# Minibinder variants against a GatB/YqeY domain-containing protein

The target was a GatB/YqeY domain-containing protein from Alphaproteobacteria.

Target sequence: MREQLAKALNDAVKQQDKRRISTLRLVQTAIKDRDIANRGAGKDPVSDEDILQILVKMAKQRQESAKAFEEGNRLELAEQERQEIVIISEFLPKPLGEADLQKVCAQVVHEVGADGLRDMGRCMNALKEKFPGRMDFGKASGIVKGMLR

Starting binder sequence: DEEEEEDEDEDDAKRRLRSFREAFRNSKGKDKKLFKHIMRRLKEFAKADPEFRDKYMAVMREFMRDYRRRR

In silico complex, binder last:
């Protein structure tokens, strides 16, 4: 993953794609910050799984920013956030389709043995663990909640 | 001299960020969301991309000017 990101940044510099350069630099900085924190805590260097979690978080933050900027009539800023999501998503696994999302939500509810809304947290944690970067967890929450009523 | 100039620019940036944080604390609704997201993005660029940091400082100043005019 690190090598893929480094190559992508080098290619973006050659293309003079300022937005892509900036976005990939932000990703590398987030990885470097996590590496430094891990080293200080006596943990292993950032793994490919950790990088995936970083990318998911960065994409989610930008989705929230884009919504806020759009609601505040800052449409240029919203578009800038969405452009960064596209770039980050190039390094994420493909999202689950709607039918697959329904299936995996049902599977997790069954596997957890969930019986009511008190089990929502356990269900959502299991979804996040099994399918990082594969779904909108707000949408998945609605589906699971419907199943547990 | 260049070091002194950089120190003054850094002090100006710190002063603007403090003013922005104060407006954030006092703001509500959509304005508070906008302040929050601009602040987070500015912090990210400060670490990773000084050119984009400068662009977002300008965004912050413009938003602050518009916010104050509506109050």
């Amino acid at each position: 993953m690190r090598e893929q990101l480094a190559k992508a940044l080098n290619d973006a510099v050659k293309q003079q794609d300022k937005r892509r350069i900036s976005t990939l630099r932000l990703v590398q900085t987030a990885i470097k910050d996590r590496d430094i924190a891990n080293r200080g805590a006596g943990k292993d260097p950032v793994s490919d799984e950790d990088i995936l979690q970083i990318l998911v978080k960065m994409a989610k933050q930008r989705q929230e920013s884009a919504k806020a900027f759009e609601e505040g009539n800052r449409l240029e800023l919203a578009e800038q956030e969405r452009q960064e999501i596209v770039i980050i998503s190039e390094f994420l696994p493909k999202p689950l389709g709607e039918a697959d999302l329904q299936k995996v939500c049902a599977q997790v509810v069954h596997e957890v043995g969930a019986d009511g809304l008190r089990d929502m947290g356990r269900c959502m944690n299991a979804l996040k663990e099994k399918f990082p970067g594969r779904m909108d967890f707000g949408k998945a929450s609605g589906i699971v909640k419907g199943m547990l009523r | 001299d260049e070091e002194e100039e950089e120190d003054e620019d850094e002090d100006d940036a710190k002063r603007r960020l403090r003013s922005f944080r104060e407006a954030f604390r006092n703001s509500k609704g959509k304005d508070k969301k906008l302040f929050k997201h601009i602040m987070r993005r500015l912090k990210e660029f400060a670490k990773a991309d000084p050119e984009f940091r400068d662009k977002y400082m300008a965004v912050m100043r413009e938003f602050m000017r518009d916010y104050r005019r509506r109050r």

All structures and effects on binding described here were predicted by computation, not measured.

## L34G, E44G and E51K

The variant with L34G, E44G and E51K ranked far lower than the starting design, which served as the reference. It had no reliable pose. In the reference, the binder's L34 lay against the target's F69 and G72, while E44 and E51 formed salt bridges with the target's R62 and K18. Glycine removes the side chain and destabilizes helices, and lysine reverses a charge, so any of these mutations could have contributed.

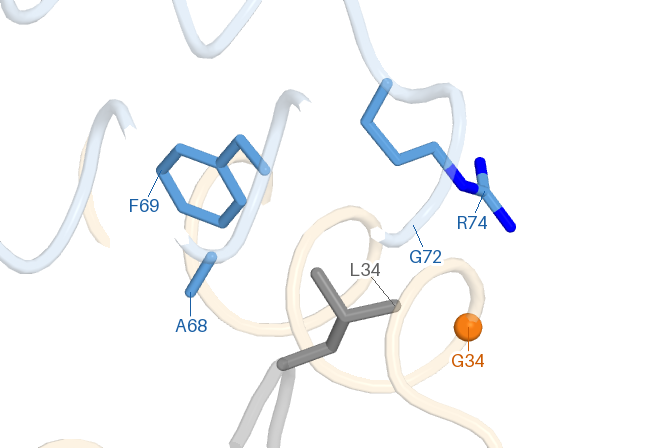
L34G overlaid on the reference pose near the target's A68, F69, G72 and R74, with the old side chain gray, the new one orange and target residues blue. Dashes in these pictures mark polar contacts in a single prediction; some don't hold up in repeat predictions, and the text doesn't count them.

## R41L, E44K and E51L

Combining R41L, E44K and E51L was predicted to be very harmful, and the complex could not be modelled with confidence. The binder's R41 had paired with the target's E81 and E84, E44 with the target's R62, and E51 with the target's K18. Leucine cannot form salt bridges, and a lysine at 44 would probably repel the arginine opposite.

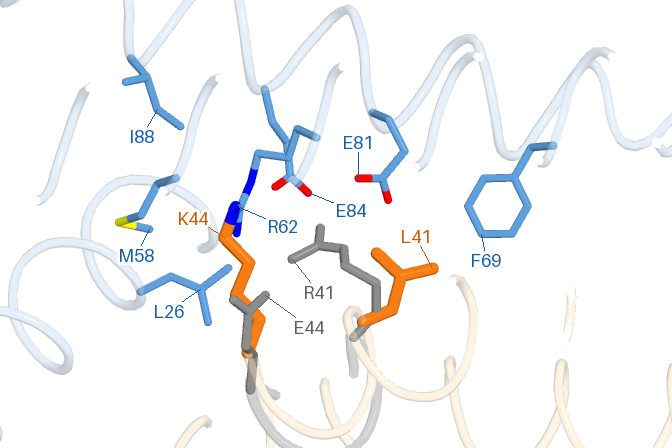
R41L and E44K overlaid on the reference pose, with target residues including R62, E81 and E84.

## H37N and R41F

H37N with R41F scored far below the reference and left the binder's placement uncertain. The binder's H37 had rested on the target's E64, S65, A68 and F69 and hydrogen-bonded to S65. Asparagine offers less surface for such packing, and phenylalanine at 41 has no charge to match the target's E81 and E84.

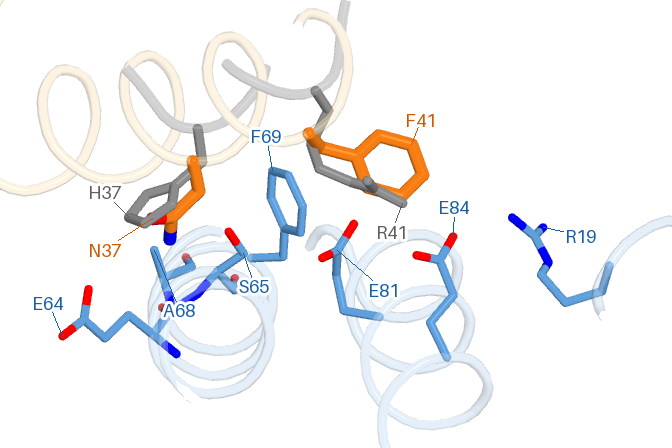
R41F and H37N overlaid on the reference pose, with target residues including S65, F69, E81 and E84.

## K30E and V59A

The pair K30E and V59A was computed to be unfavorable. In a binder loop, K30 had lain against the target's E71, which the new glutamate only grazed, plausibly because like charges repel. In helix 3, A59 still met the target's L77, though with a smaller side chain than valine. The binder's D49 also lost its salt bridge to the target's R25.

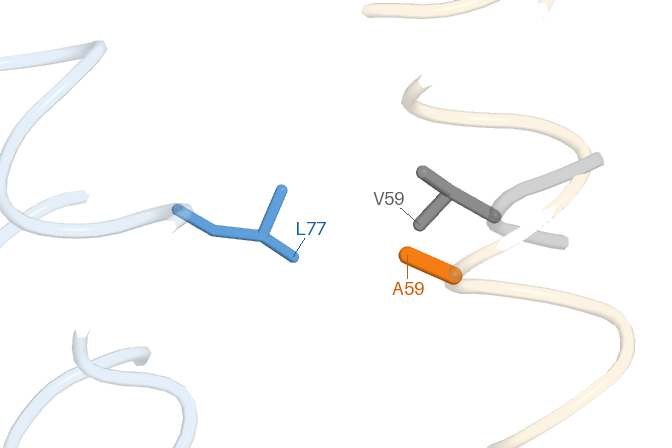
V59A beside the target's L77.

## F20Y, R25A and N26E

The variant carrying F20Y, R25A and N26E ranked higher and became the reference. None of these helix 1 positions had steadily contacted the target before. Now, in a shifted pose, the binder's Y20 packed against the target's L77 and E26 formed a salt bridge with the target's R74, while A25 remained out of contact.

The binder's A23 also settled against the target's R74, and E8 and D12 reached the target's K18, although L34 and K47 lost packing against the target's G72 and T29. Bringing helix 1 into the interface probably explained the gain, but no single mutation could be credited.

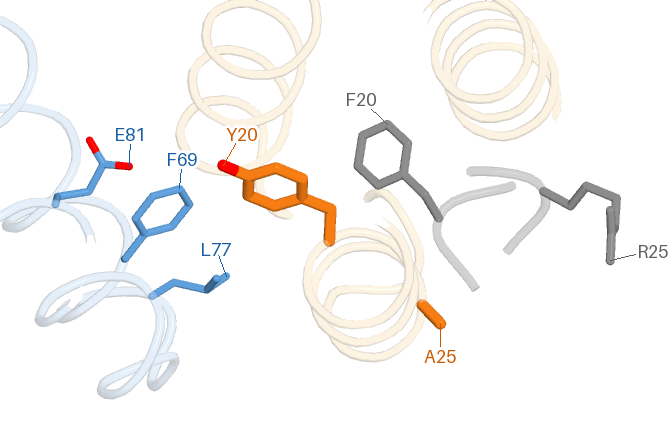
F20Y and R25A, with the old binder overlaid on the new pose, near the target's F69, L77 and E81.

## A23Q and R41L

A23Q together with R41L ranked far lower than the new reference. The binder's Q23 lacked the alanine's contact with the target's R74. L41 found the target's F69 but gave up the salt bridges to E81 and E84. The pose shifted, and the binder's Y20 left the target's L77. The binder's R40 took over a pairing with the target's E81, apparently without making up for these losses.

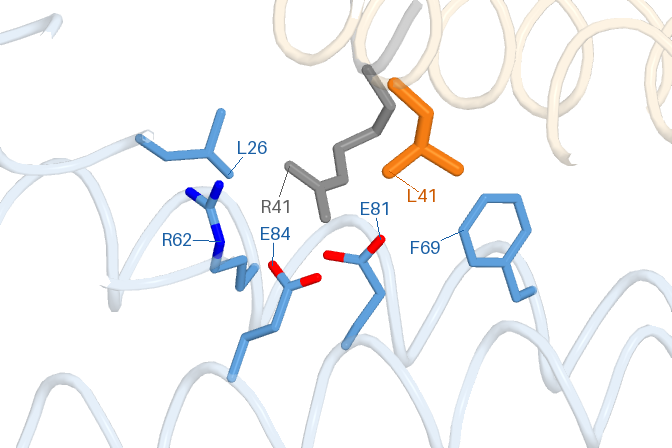
R41L among the target's L26, R62, F69, E81 and E84.

## E22W, A23V and D31H

E22W, A23V and D31H were computed to be strongly unfavorable as a set. The binder's E22 had formed a salt bridge with the target's R74, A23 had packed against the same arginine, and D31 had brushed the target's G72. None of the replacements held a steady contact, and the pose moved, separating the binder's Y20 from the target's L77. Lost charge and added bulk may both have dislodged helix 1.

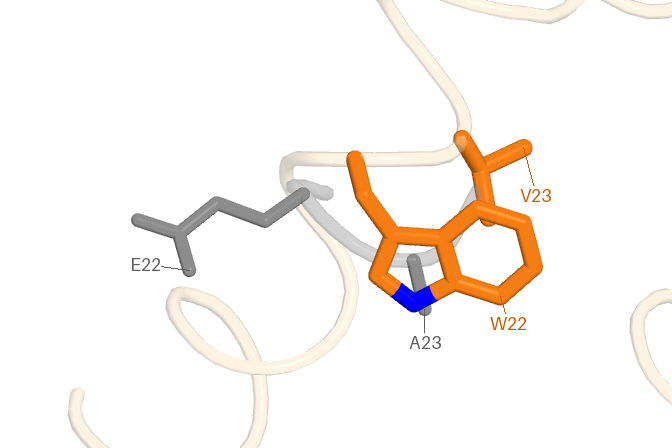
A23V and E22W, with the old binder overlaid on the new pose and no target residue close enough to be drawn.

## E26W and R40T

With E26W and R40T, the design scored far below the reference. Tryptophan at binder position 26 exchanged a salt bridge with the target's R74 for glancing contact with G72 and R74. In helix 2, R40 had hydrogen-bonded to the target's S65 and the backbone of Q61, whereas the short threonine scarcely reached Q61. Those bonds may have been worth more than relief from the nearby positive charge of the target's R62.

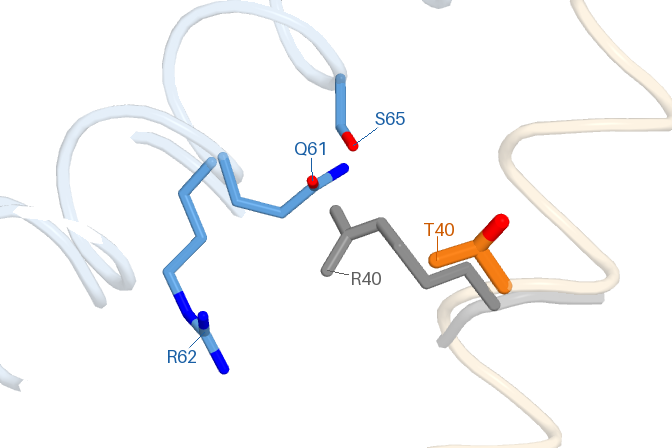
R40T beside the target's Q61, R62 and S65.

## R16S, K33Y and H37Y

The combination of R16S, K33Y and H37Y was predicted to be very harmful. The binder's S16 lost the arginine's hydrogen bond to the target's S22, and Y33 lost a marginal contact with the target's E71. Y37 still covered the target's E64, S65 and A68, but neither it nor the binder's R40 hydrogen-bonded to S65 any longer. This suggested that a ring at 37 was not enough without the polar contacts.

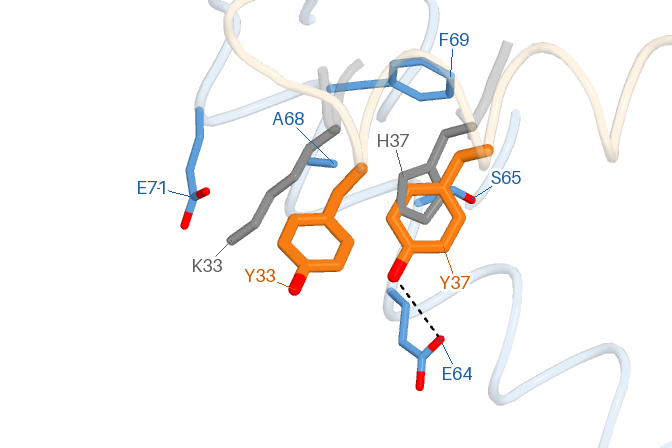
H37Y and K33Y near the target's E64, S65, A68, F69 and E71.

## D9E, K33E and R41K

D9E, K33E and R41K were together predicted to be harmless, ranking about level with the reference, and were not kept. The binder's K41 preserved the salt bridges to the target's E81 and E84, consistent with positive charge being the key property there. E9 reached the target's R25 for a new salt bridge, while E33 lost a faint contact with the target's E71 and the binder's D12 parted from the target's K18.

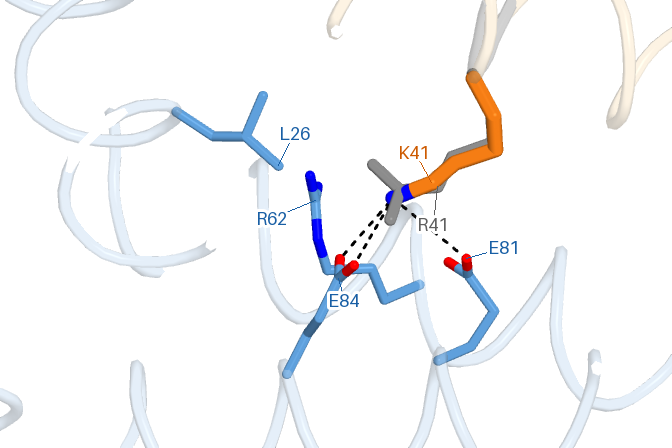
R41K among the target's L26, R62, E81 and E84.

## Y20F, D31E and F45L

The variant with Y20F, D31E and F45L ranked lower. The binder's F20 still met the target's L77, L45 still met the target's L26, and E31 remained at the fringe, near the target's G72 and R74. Some helix 1 contacts around the target's K18 and R19 were rearranged. Leucine may have covered the target's L26 less fully than phenylalanine, but the contacts gave no clear explanation.

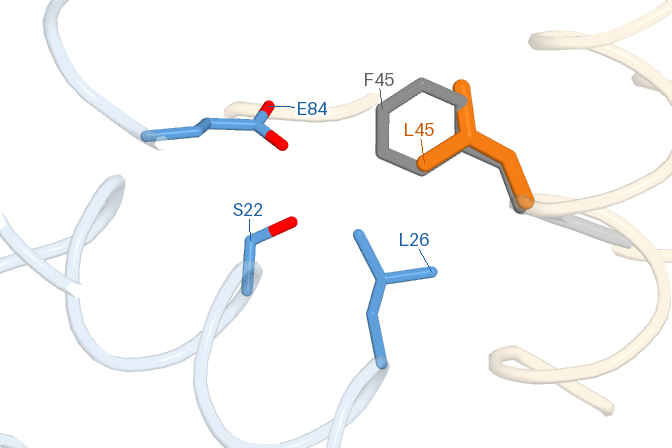
F45L near the target's S22, L26 and E84.

## E6L and R71Q

E6L with R71Q scored above the reference and replaced it. Neither position, one early in helix 1 and the other at the binder's C-terminus, had a steady target contact before or after. The only interface change was the loss of the salt bridge between the binder's D12 and the target's K18, so the contacts did not account for the improvement. An effect on the binder's own fold was possible.

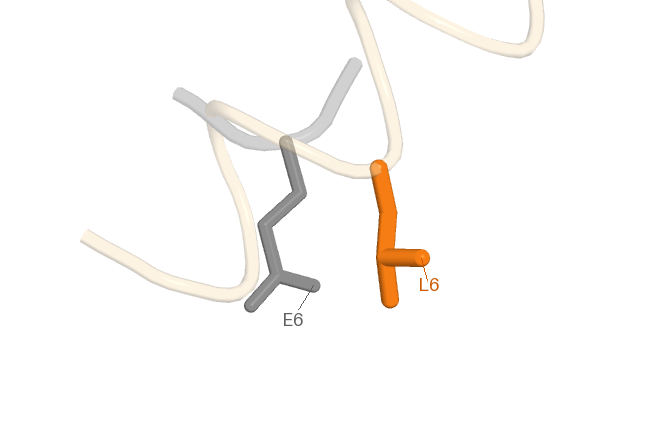
E6L, with no target residue close enough to be drawn.

## E44K and F45N

Introducing E44K and F45N into the updated reference was computed to be strongly unfavorable, and no dependable pose emerged. The binder's E44 had paired with the target's R62, and F45 had covered the target's L26. A positive charge opposite arginine and a small polar group opposite leucine were both likely mismatches.

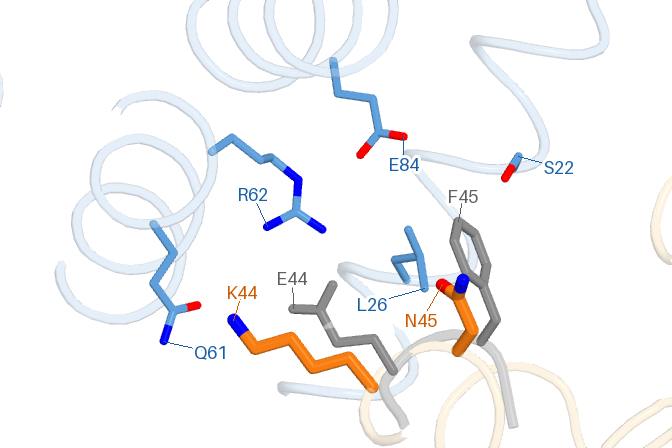
E44K and F45N overlaid on the reference pose, with target residues including L26 and R62.

## H37R and A48P

The H37R and A48P variant ranked far lower. The binder's R37 gained a salt bridge with the target's E64 but lost the histidine's hydrogen bond to S65 and its packing on A68. P48 only skimmed the target's L26 and T29, where alanine had sat closely, and proline may have distorted the end of helix 2. The pose shifted, and the binder's Y20, A23 and E26 lost their hold on the target's L77 and R74.

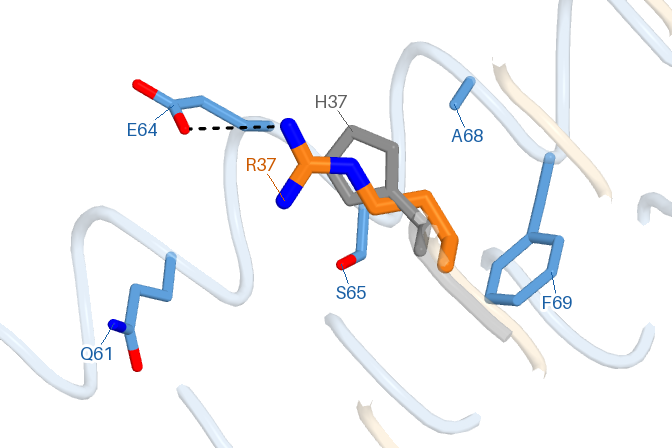
H37R among the target's Q61, E64, S65, A68 and F69.

## E22W and R41H

E22W paired with R41H was predicted to be very harmful. The binder's W22 made only slight contact with the target's R74, in place of a salt bridge. H41 hydrogen-bonded to the target's E81, but the salt bridges to E81 and E84 were gone, as expected for a shorter, mostly neutral side chain. The neighboring R40 also lost its hydrogen bonding to the target's Q61.

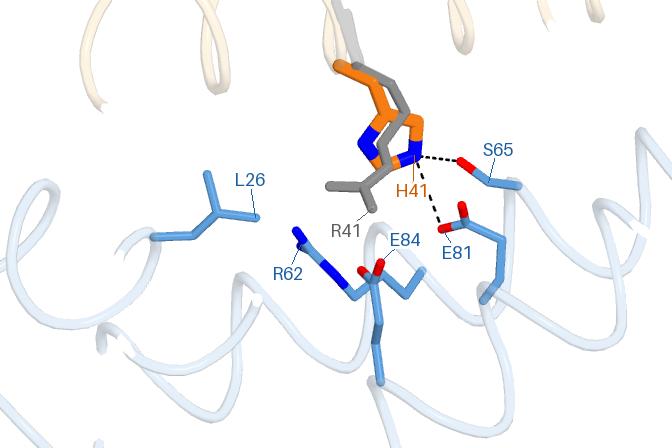
R41H among the target's L26, R62, S65, E81 and E84.

## I38V, E44Q and F45M

The set I38V, E44Q and F45M scored far below the reference. Each mutation was chemically mild, yet each loosened a helix 2 contact. The binder's V38 hardly reached the target's F69, the uncharged Q44 lost the salt bridge to the target's R62, and M45 only grazed the target's L26. New helix 1 contacts with the target's R19, Q80 and E84 apparently did not compensate.

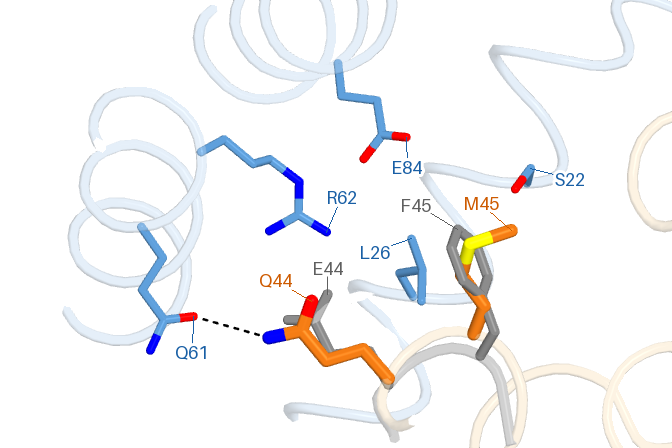
E44Q and F45M near the target's S22, L26, Q61, R62 and E84.

## S19E and K47A

S19E with K47A was computed to be neutral, and the reference stood. The binder's S19 had only brushed the target's R74 and L77, whereas E19 packed against L77 and hydrogen-bonded to Q80. A47 gave up the salt bridge to the target's D33, and the binder's H37 lost contact with the target's F69. These changes may have offset one another, or each may have mattered little.

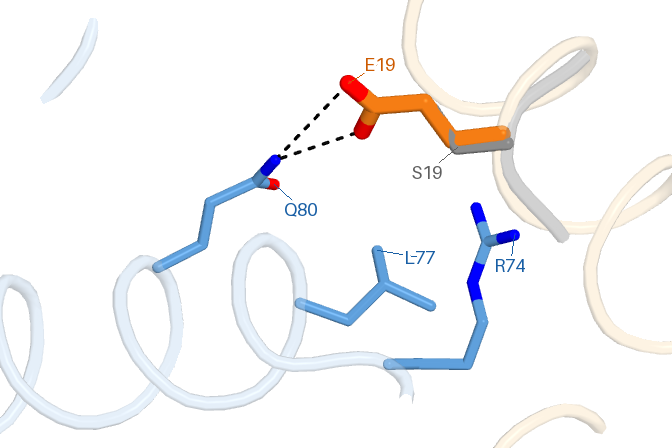
S19E near the target's R74, L77 and Q80.

## R15E, L17I and S19E

R15E, L17I and S19E together ranked about the same as the reference and were not carried forward. Binder positions 15 and 17 had no steady target contact before or after. E19 again engaged the target's L77 and Q80, and H37 again left the target's F69, while the binder's D12 regained the target's K18. As before, the added contacts brought no clear predicted benefit.

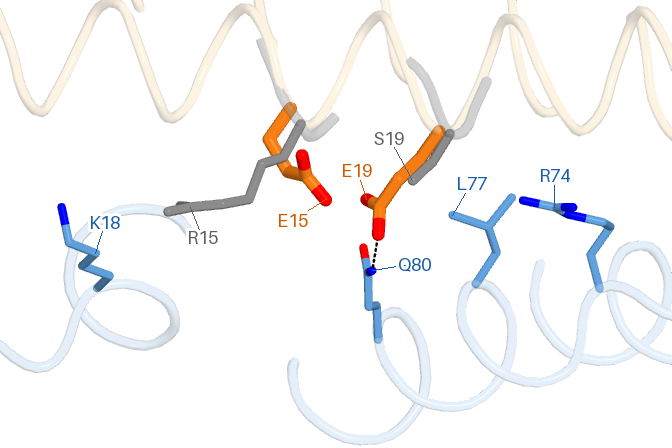
S19E and R15E near the target's K18, R74, L77 and Q80.

## The final design and the target's preferences

The best design carried E6L, F20Y, R25A, N26E and R71Q. It ranked far higher than the starting design, and its interface was predicted with confidence.

Final binder sequence: DEEEELDEDEDDAKRRLRSYREAFAESKGKDKKLFKHIMRRLKEFAKADPEFRDKYMAVMREFMRDYRRRQ

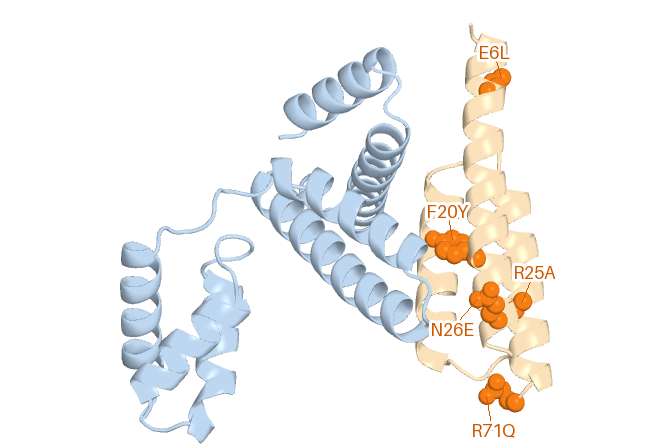
The final complex, with the target pale blue, the binder pale orange and the side chains that differ from the start as orange spheres.

Every variant combined mutations, so preferences at single positions remained inferences. The predictions favored an interface carried by binder helix 2, with a positive arginine or lysine at 41 facing the target's E81 and E84, and a negative glutamate at 44 facing the target's R62. They favored H37 and R40 for hydrogen bonding around the target's S65 and Q61. For packing, they favored hydrophobic L34 and I38 against the target's F69, a large aromatic F45 against the target's L26, and a small A48 beside the target's L26 and T29.

On helix 1, the predictions favored glutamates at 22 and 26 and a small alanine at 23 around the target's R74, with tyrosine at 20 against the target's L77. The binder's K47 salt bridge appeared dispensable, at least alongside S19E, and binder positions 9, 15, 17 and 19 tolerated the changes tried.

The predictions disfavored variants that removed the charge at binder positions 22, 26, 41 or 44, replaced H37 or R40, enlarged A23, trimmed the hydrophobic side chains of helix 2, or put glycine or proline into that helix.